Researcher: The surface in question is a patch of beta strands and adjoining loops on elongation factor 1-beta from Nitrososphaerota. The binder meant to cover it is a helical minibinder of 79 residues.

The target sequence, possibly one domain of the protein, is: MARLVARIRIMPADAESNLDSVVNSIKSSLPEGMEMKGHAMEPIAFGLKAIVGDFLLEDAEGQMDKLEESIKNVEGVGEIEVMNISRQSVKMK

The starting binder is: SRAKELFRLYMEMYRAVKGYVSQSEFEELLKEYAEKGDFDEFYEEVVKLIYESKIKDPNIEEKIERFRELVEEMRELLQ

Predicted structure:
């Protein structure tokens, strides 16, 4: 079973958005087989903050597009950027 | 509020240049130049990335002019 971990930076739609509420809405919107493994609030500039989340999904055609579209459509989400994609693999060392 | 206006300006500036400049690149240039008051250099560095992309866009001059206007708004807000 091949899985990916995508790290995505998520800007809220409004400076005064409740970021915890936005995180919960994102978790609730994810397609079956996808989950948010963790998140953090990250300062960007001028005291503004973004959400950085790690998402687990299958390594299959169209899955990244589904993930991105699901997050983009959440109320309170403004912009997103995929920062990194890595394979979820077992370390043998 | 000032925070709300800064956020609006951030988002409008990024939307004007997205596709040419990644969000991470944009944030780095903001930190490196605009936060320090170097608004002219911030503008020049973003425009440099836009032209380096070599993306053909019939609206590129309009987007650059819009970006310039937004940079001036940020300069005024932070002074």
């Amino acid at each position: 079973m091949a899985r990916l971990v995508a790290r995505i930076r998520i800007m809220p739609a409004d400076a005064e958005s409740n970021l915890d509420s936005v995180v919960n809405s994102i978790k609730s919107s994810l397609p079956e087989g996808m989950e948010m493994k963790g998140h953090a609030m990250e300062p960007i500039a001028f005291g503004l903050k973004a959400i950085v989340g790690d998402f687990l999904l299958e390594d299959a055609e169209g899955q990244m597009d589904k993930l991105e579209e699901s997050i983009k459509n959440v109320e309170g989400v403004g912009e997103i950027e995929v920062m990194n994609i890595s394979r979820q693999s077992v370390k043998m060392k | 509020s000032r925070a709300k206006e800064l956020f609006r300006l951030y988002m409008e500036m990024y939307r004007a240049v997205k596709g040419y400049v990644s969000q991470s690149e944009f944030e780095e240039l903001l930190k490196e130049y605009a936060e320090k008051g170097d608004f002219d250099e911030f503008y020049e560095e973003v425009v440099k990335l836009i032209y380096e992309s070599k993306i053909k866009d019939p609206n590129i001059e309009e987007k650059i002019e819009r970006f310039r206007e937004l940079v001036e708004e940020m300069r005024e807000l932070l002074q």

Modeller: None of these binders has been made or tested, so every structure and outcome is a prediction. Each variant is compared with the parent sequence, meaning the best design so far.

Researcher: The starting binder has no reliable pose, so its contacts are unknown. Can a variant with Lys31 to Asn, in helix 2, out-bind it?

Modeller: No, the prediction is a tie, and the pose stays uncertain. Lys31 remains.

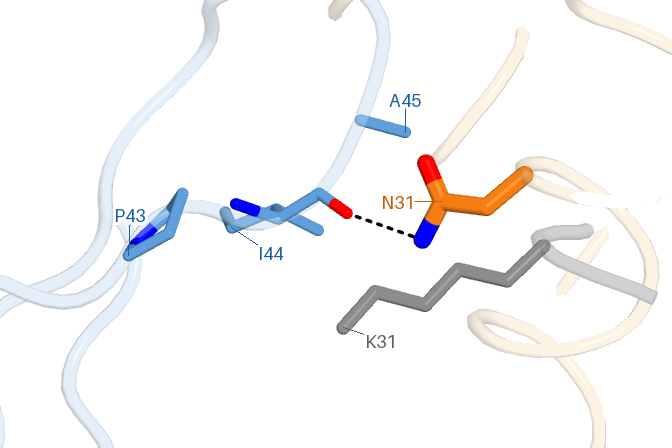
Binder Lys31 to Asn, with the old side chain gray, the new one orange, and target Pro43, Ile44 and Ala45 blue. Each close-up shows one of several predicted models, with close polar atoms joined by dashes; only those that persist from model to model count as bonds in the text.

Researcher: Would Leu30 to Lys, next door, compromise the binder's hold?

Modeller: Yes, it likely would, so Leu30 stays. There is no dependable pose to show why.

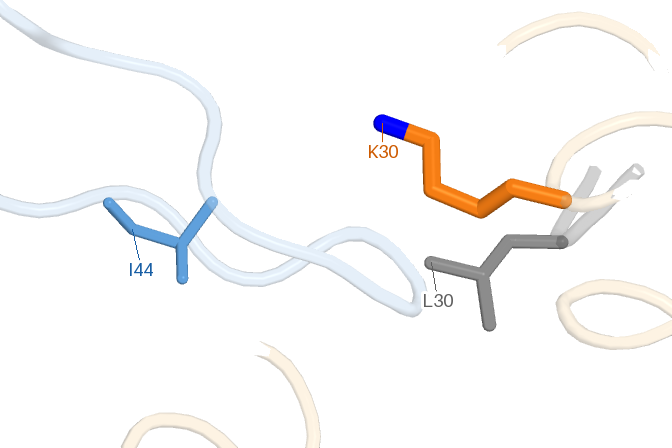
Binder Leu30 to Lys near target Ile44, with the old binder laid onto the new pose.

Researcher: Tell me if Tyr10 to Phe in helix 1, with Glu35 to Pro in helix 2, compromises binding.

Modeller: No, predicted binding is about the same. The placement is still unresolved, and neither substitution is kept.

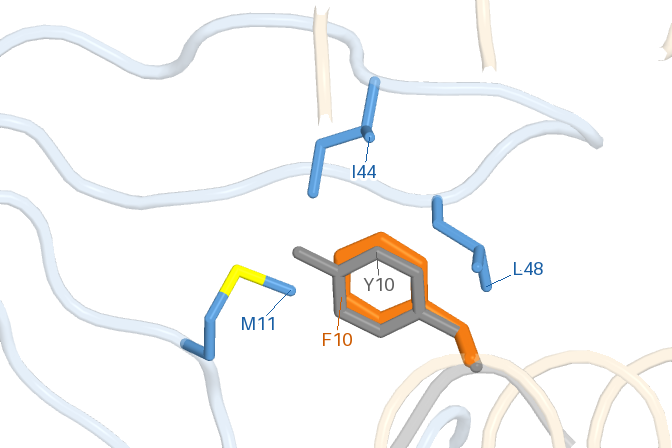
Binder Tyr10 to Phe, with target Met11, Ile44 and Leu48.

Researcher: Can I change Phe7 to Tyr and Arg15 to Lys, both in helix 1, without losing binding?

Modeller: No, binding likely drops, and both are discarded. With paired substitutions and no settled pose, neither can be singled out.

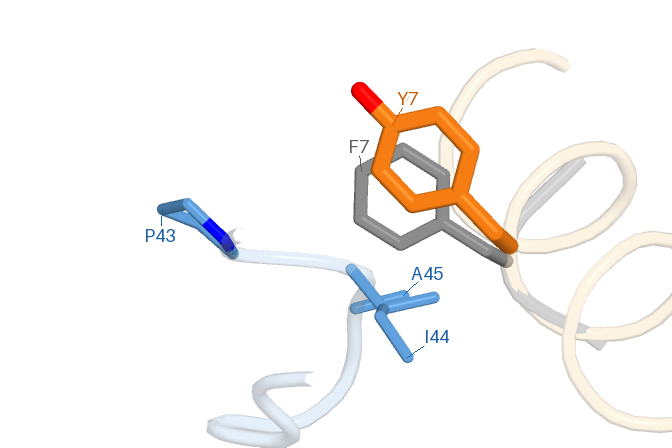
Binder Phe7 to Tyr near target Pro43, Ile44 and Ala45, with the old binder laid onto the new pose.

Researcher: Can Phe7 to His alone out-bind the parent sequence?

Modeller: Yes, it is predicted to, and it carries forward. The binder now has a defined pose, with His7 against target Met11, Pro12, Asp14, Ala15 and Leu48 and hydrogen bonded to the Pro12 backbone. Histidine probably suits this spot because its ring can both pack and satisfy a polar backbone group.

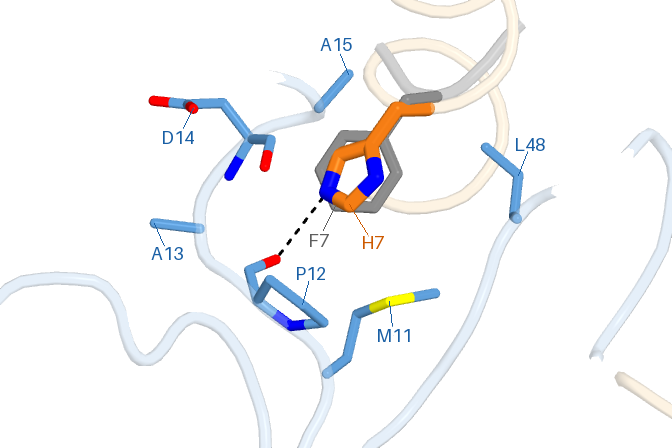
Binder Phe7 to His, with target Met11 through Ala15 and Leu48.

Researcher: Binder Ala3, in helix 1, grazes target Ala15 and Leu48. Binder Gln23, in helix 2, rests on target Arg9 and Glu81, with a backbone hydrogen bond to the latter. Would Ala3 to Leu plus Gln23 to Met loosen the hold?

Modeller: Unlikely; the modelled hold tightens greatly, and both are kept. Leu3 lies against target Gly47 and Leu48. Met23 retains the glutamine's contacts and adds target Met11, Glu79 and Ile80, while binder Ser24 gains a hydrogen bond to target Glu81. Both substitutions plausibly bury more nonpolar surface, though their shares can't be separated.

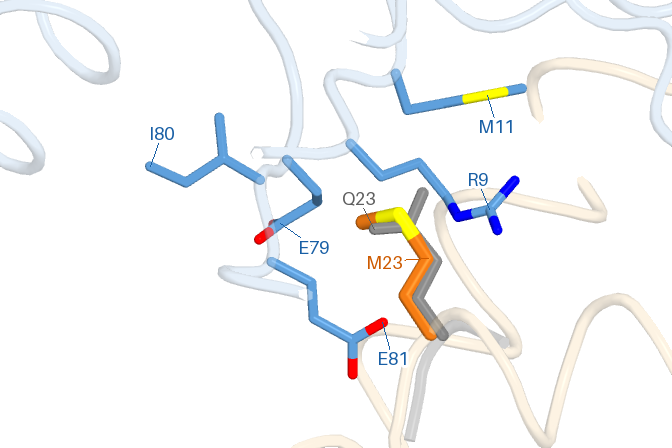
Binder Gln23 to Met, with target Arg9, Met11, Glu79, Ile80 and Glu81.

Researcher: Binder Lys4, in helix 1, only brushes target Asp14, Ala15 and Glu16. Tell me if Lys4 to Val compromises binding.

Modeller: No, computed binding is intact but no better, so Lys4 stays. Valine leans on target Glu16, apparently to little effect.

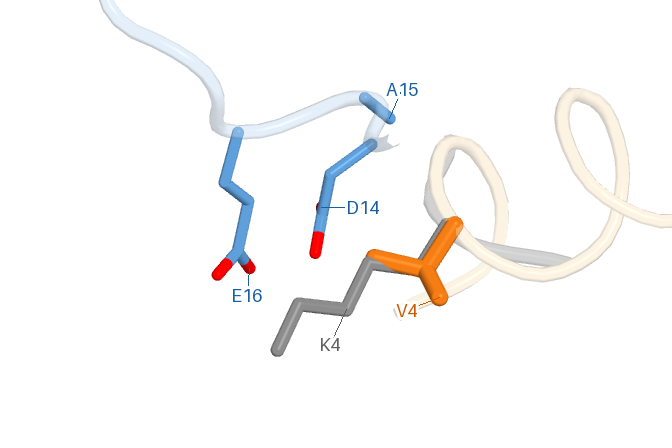
Binder Lys4 to Val, with target Asp14, Ala15 and Glu16.

Researcher: Binder His7 now touches target Met11 through Ala15 and Leu48, hydrogen bonding to the Pro12 and Ala13 backbone. Can I safely revert His7 to Phe?

Modeller: No, binding likely drops, so His7 stays. Phenylalanine touches the same residues, and binder Leu30 picks up target Ala45, but the ring's hydrogen bonds vanish. That suggests they are histidine's advantage.

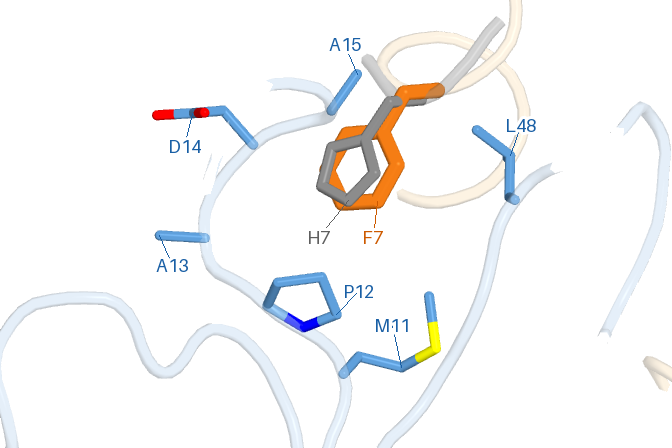
Binder His7 to Phe, with target Met11 through Ala15 and Leu48.

Researcher: Binder Leu3 covers target Gly47 and Leu48. Can Leu3 to Phe out-bind the parent sequence?

Modeller: No, they tie in the predictions, and Leu3 remains. The ring also reaches target Ala15, but hydrogen bonds from binder His7 to target Ala13 and binder Ser24 to target Glu81 disappear, perhaps cancelling the gain.

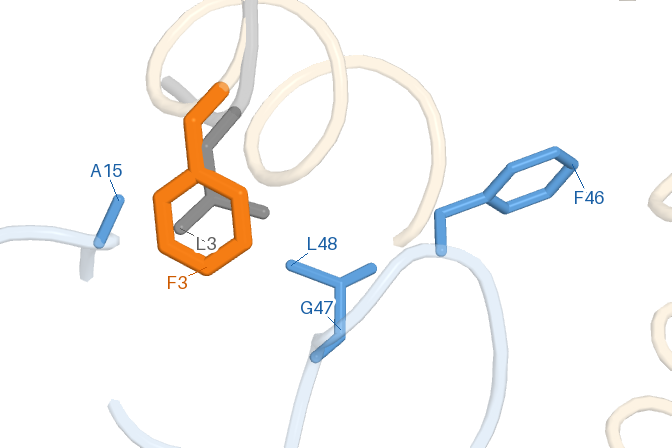
Binder Leu3 to Phe, with target Ala15, Phe46, Gly47 and Leu48.

Researcher: Binder Tyr10 sits on target Met11 and Leu48. Would Tyr10 to Phe, now by itself, compromise the hold?

Modeller: Unlikely; the hold is expected to tighten, and Phe10 joins the parent sequence. It keeps those contacts and adds target Ile44, while binder Leu30 meets target Ala45. This greasy patch probably prefers a ring without a hydroxyl, which is costly to remove from water. The earlier tie involved Pro35 too, in a binder with no settled pose.

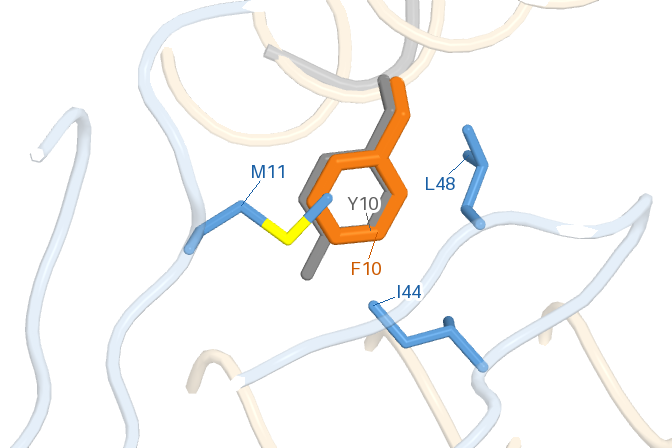
Binder Tyr10 to Phe, with target Met11, Ile44 and Leu48.

Researcher: Binder Arg15 and Lys18, the latter in the loop after helix 1, form salt bridges with target Glu79. That loop's Ser22 skims target Glu81. Can I combine Arg15 to Asn, Lys18 to Asn and Ser22 to Lys without losing binding?

Modeller: No, predicted binding falls sharply, and none is kept. Asn15 hardly reaches Glu79, Asn18 has no lasting contact, and Lys22 only skims Glu81. Binder His7 and Leu30 also lose some contacts. The missing salt bridges are the likeliest cause, though this variant doesn't isolate them.

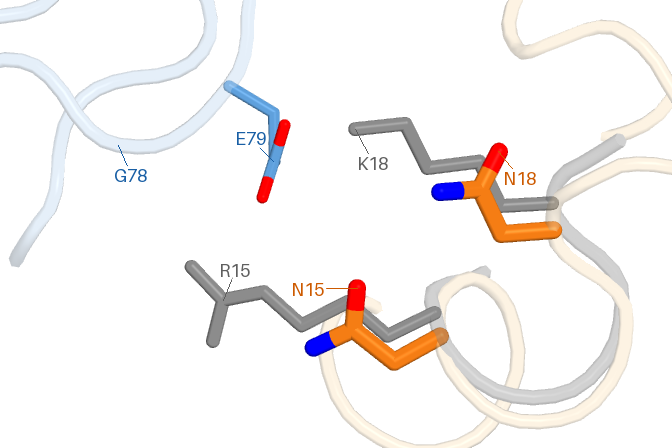
Binder Arg15 to Asn and Lys18 to Asn, with target Gly78 and Glu79.

Researcher: Binder Glu27, in helix 2, touches target Ile44 and Arg9, forming a salt bridge with the arginine. Binder Arg2 in helix 1 and Lys63 in helix 4 make no consistent target contact. Can Arg2 to Leu, Glu27 to Ile and Lys63 to Asn together out-bind the parent sequence?

Modeller: Yes, by a large predicted margin, and all carry forward. Ile27 packs against Arg9 and Ile44 without the salt bridge, while Leu2 and Asn63 stay off the interface. Binder Ser24 gains a hydrogen bond to target Arg9, and binder His7 loses target Met11. Isoleucine may better match Ile44 and the arginine's hydrocarbon stem, but the credit belongs to the set.

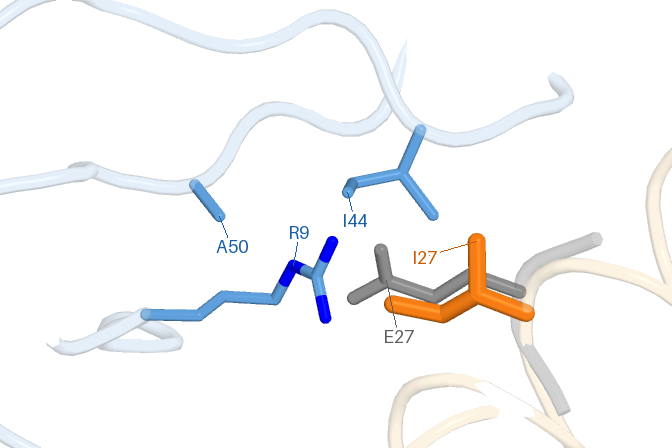
Binder Glu27 to Ile, with target Arg9, Ile44 and Ala50.

Researcher: Binder Phe10 now contacts target Met11 and Leu48. Tell me if returning Phe10 to Tyr compromises binding.

Modeller: Yes, modelled binding weakens, so Phe10 stays. Tyrosine actually adds target Ile44, and binder Ile27 adds target Met11, so contacts don't explain the loss. A poorly accommodated hydroxyl remains my inference.

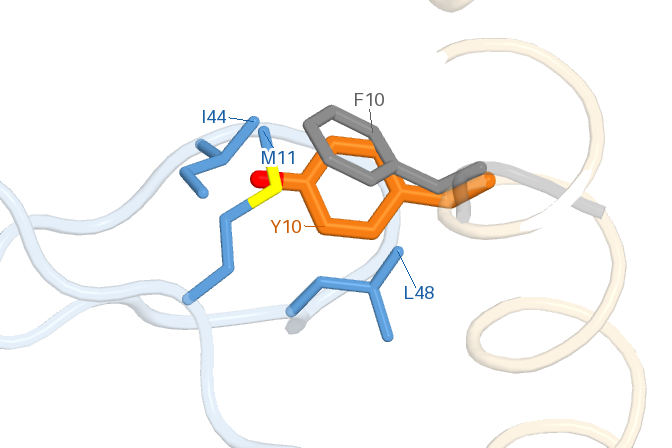
Binder Phe10 to Tyr, with target Met11, Ile44 and Leu48.

Researcher: Binder Lys18 pairs with target Glu79. Can I change just Lys18 to His without worrying about binding?

Modeller: No, expect a steep drop, so Lys18 stays. His18 makes no stable target contact, probably being too short and mostly uncharged. Binder Leu6 and Glu35 also slip off target Phe46. New polar links from binder Ser1 and Lys4 to target Glu16 and Asp14 apparently can't compensate.

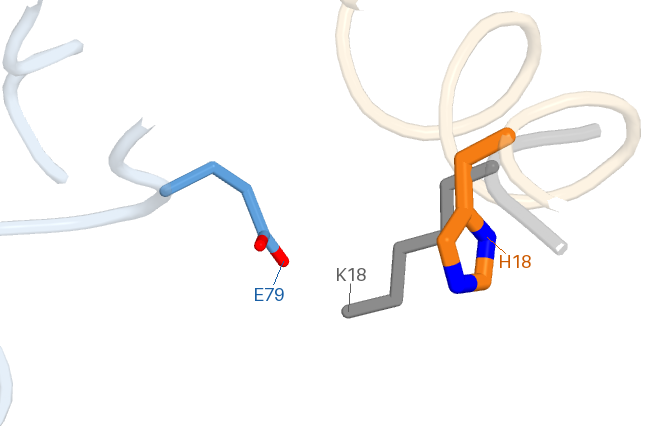
Binder Lys18 to His, with target Glu79.

Researcher: Binder Met23 nestles among target Arg9, Met11, Glu79, Ile80 and Glu81. Can Met23 to Tyr out-bind the parent sequence?

Modeller: No, it is predicted to fall far short and is dropped. Tyr23 keeps only Arg9 and Met11, the backbone hydrogen bond to Glu81 is gone, and binder Ile27 leaves target Arg9. A bulky, rigid ring probably can't fit where flexible methionine does.

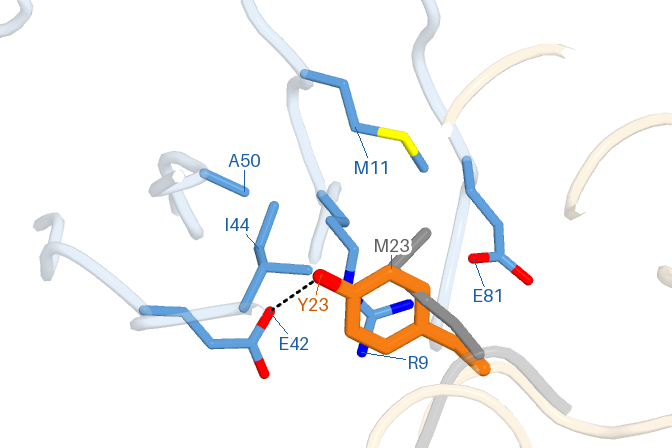
Binder Met23 to Tyr near target Arg9, Met11, Ile44 and Glu81, with the old binder laid onto the new pose.

Researcher: Binder Glu35 lies against target Ala45 and Phe46, and binder Phe10 against target Met11 and Leu48. Would Glu35 to Arg with Phe10 to Tyr compromise the hold?

Modeller: Yes, it likely would, and neither is kept. Arg35 retains Ala45 and hydrogen bonds to the target's Ile44 backbone, but both it and binder Leu30 lose Phe46. Tyr10 again adds Ile44, and binder Lys31 forms a salt bridge with target Glu42. Since Tyr10 alone is unfavorable, the arginine's own effect is unclear.

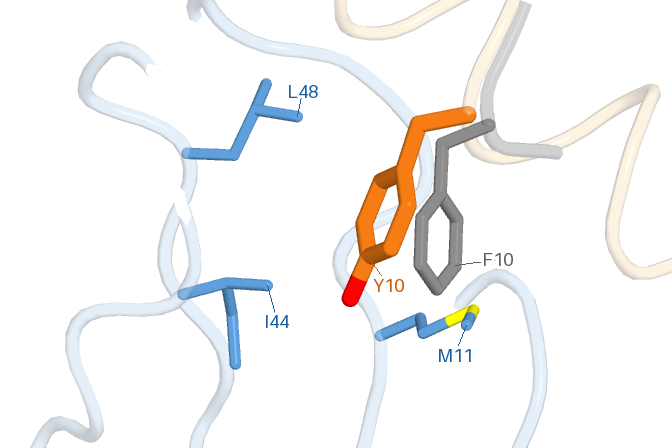
Binder Phe10 to Tyr, with target Met11, Ile44 and Leu48.

Researcher: Back to binder Met23, between target Arg9, Met11 and the Glu79 to Glu81 stretch. Tell me if Met23 to Lys compromises binding.

Modeller: Yes, predicted binding suffers badly, so Met23 stays. Lysine touches only Glu81, without the backbone hydrogen bond, and binder His7, Met11 and Tyr14 lose some packing. Despite the nearby glutamates, this site seems to need an uncharged side chain.

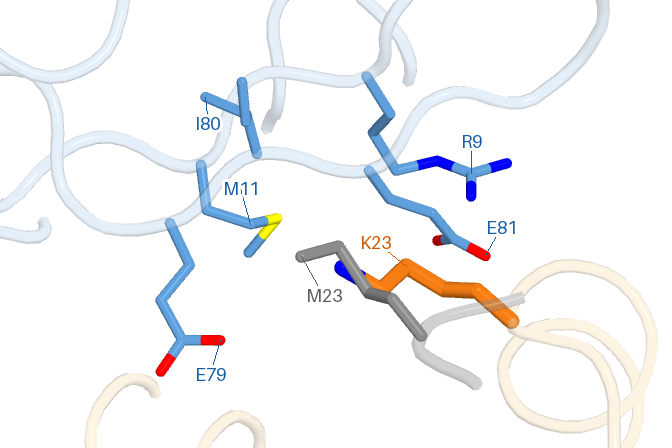
Binder Met23 to Lys, with target Arg9, Met11, Glu79, Ile80 and Glu81.

Researcher: Along binder helix 2, Ile27 meets target Arg9 and Ile44, Leu30 meets target Ala45 and Phe46, and Lys31 meets target Ile44. Can I make Ile27 to Met, Leu30 to Phe and Lys31 to Tyr without losing binding?

Modeller: No, binding likely drops, and the parent sequence stands. Met27 and Phe30 reach nothing new, Tyr31 only grazes Ile44, and binder Met74 loses target Phe46. The extra bulk may disturb the fit, but no single substitution can be blamed.

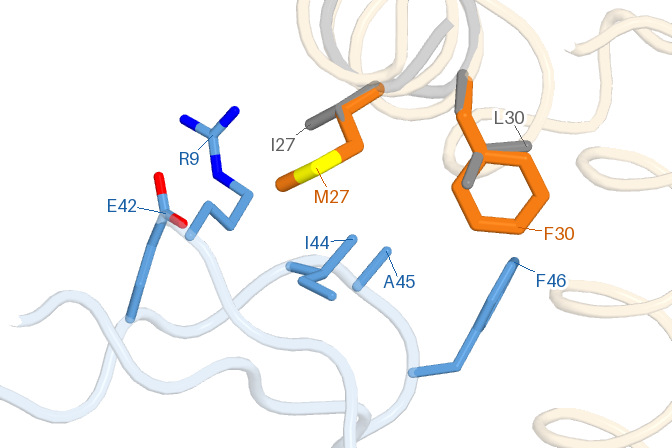
Binder Ile27 to Met and Leu30 to Phe, with target Arg9, Glu42, Ile44, Ala45 and Phe46.

Researcher: Which design comes out best overall?

Modeller: The one carrying Leu2, Leu3, His7, Phe10, Met23, Ile27 and Asn63. It is predicted to bind far better than the start, with a confidently modelled interface.

Its sequence is: SLLKELHRLFMEMYRAVKGYVSMSEFIELLKEYAEKGDFDEFYEEVVKLIYESKIKDPNIEENIERFRELVEEMRELLQ

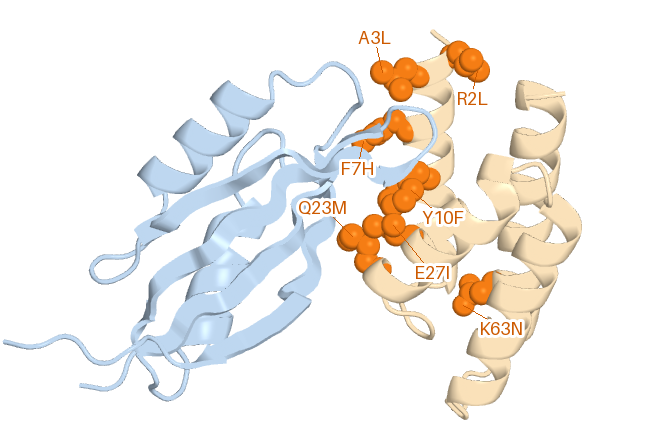
The whole final complex, with the target pale blue, the binder pale orange, and side chains that differ from the start as orange spheres.

Researcher: What does this target want from a binder?

Modeller: The predictions favor nonpolar packing around target Met11, Ile44 and Leu48, held in place by specific polar contacts. On the binder, that means flexible, uncharged methionine at 23, a ring without a hydroxyl at 10, and histidine at 7 to hydrogen bond with the backbone around target Pro12. They also favor long, positive side chains facing target Glu79, with direct evidence for binder Lys18 and only joint evidence for Arg15.

Binder Leu3 and Ile27 fit the nonpolar pattern, though each arrives with other substitutions, and phenylalanine does about as well at 3. Binder Ser24 hydrogen bonds to target Arg9 and Glu81, while binder Leu6, Leu30, Glu35, Met74 and Leu78 surround target Phe46.

The predictions argue against tyrosine or lysine at 23, losing the lysine at 18, phenylalanine at 7, tyrosine at 10, and the bulkier combination at 27, 30 and 31. Extra contacts alone are a poor guide, since several variants gain some and are still predicted to bind less well.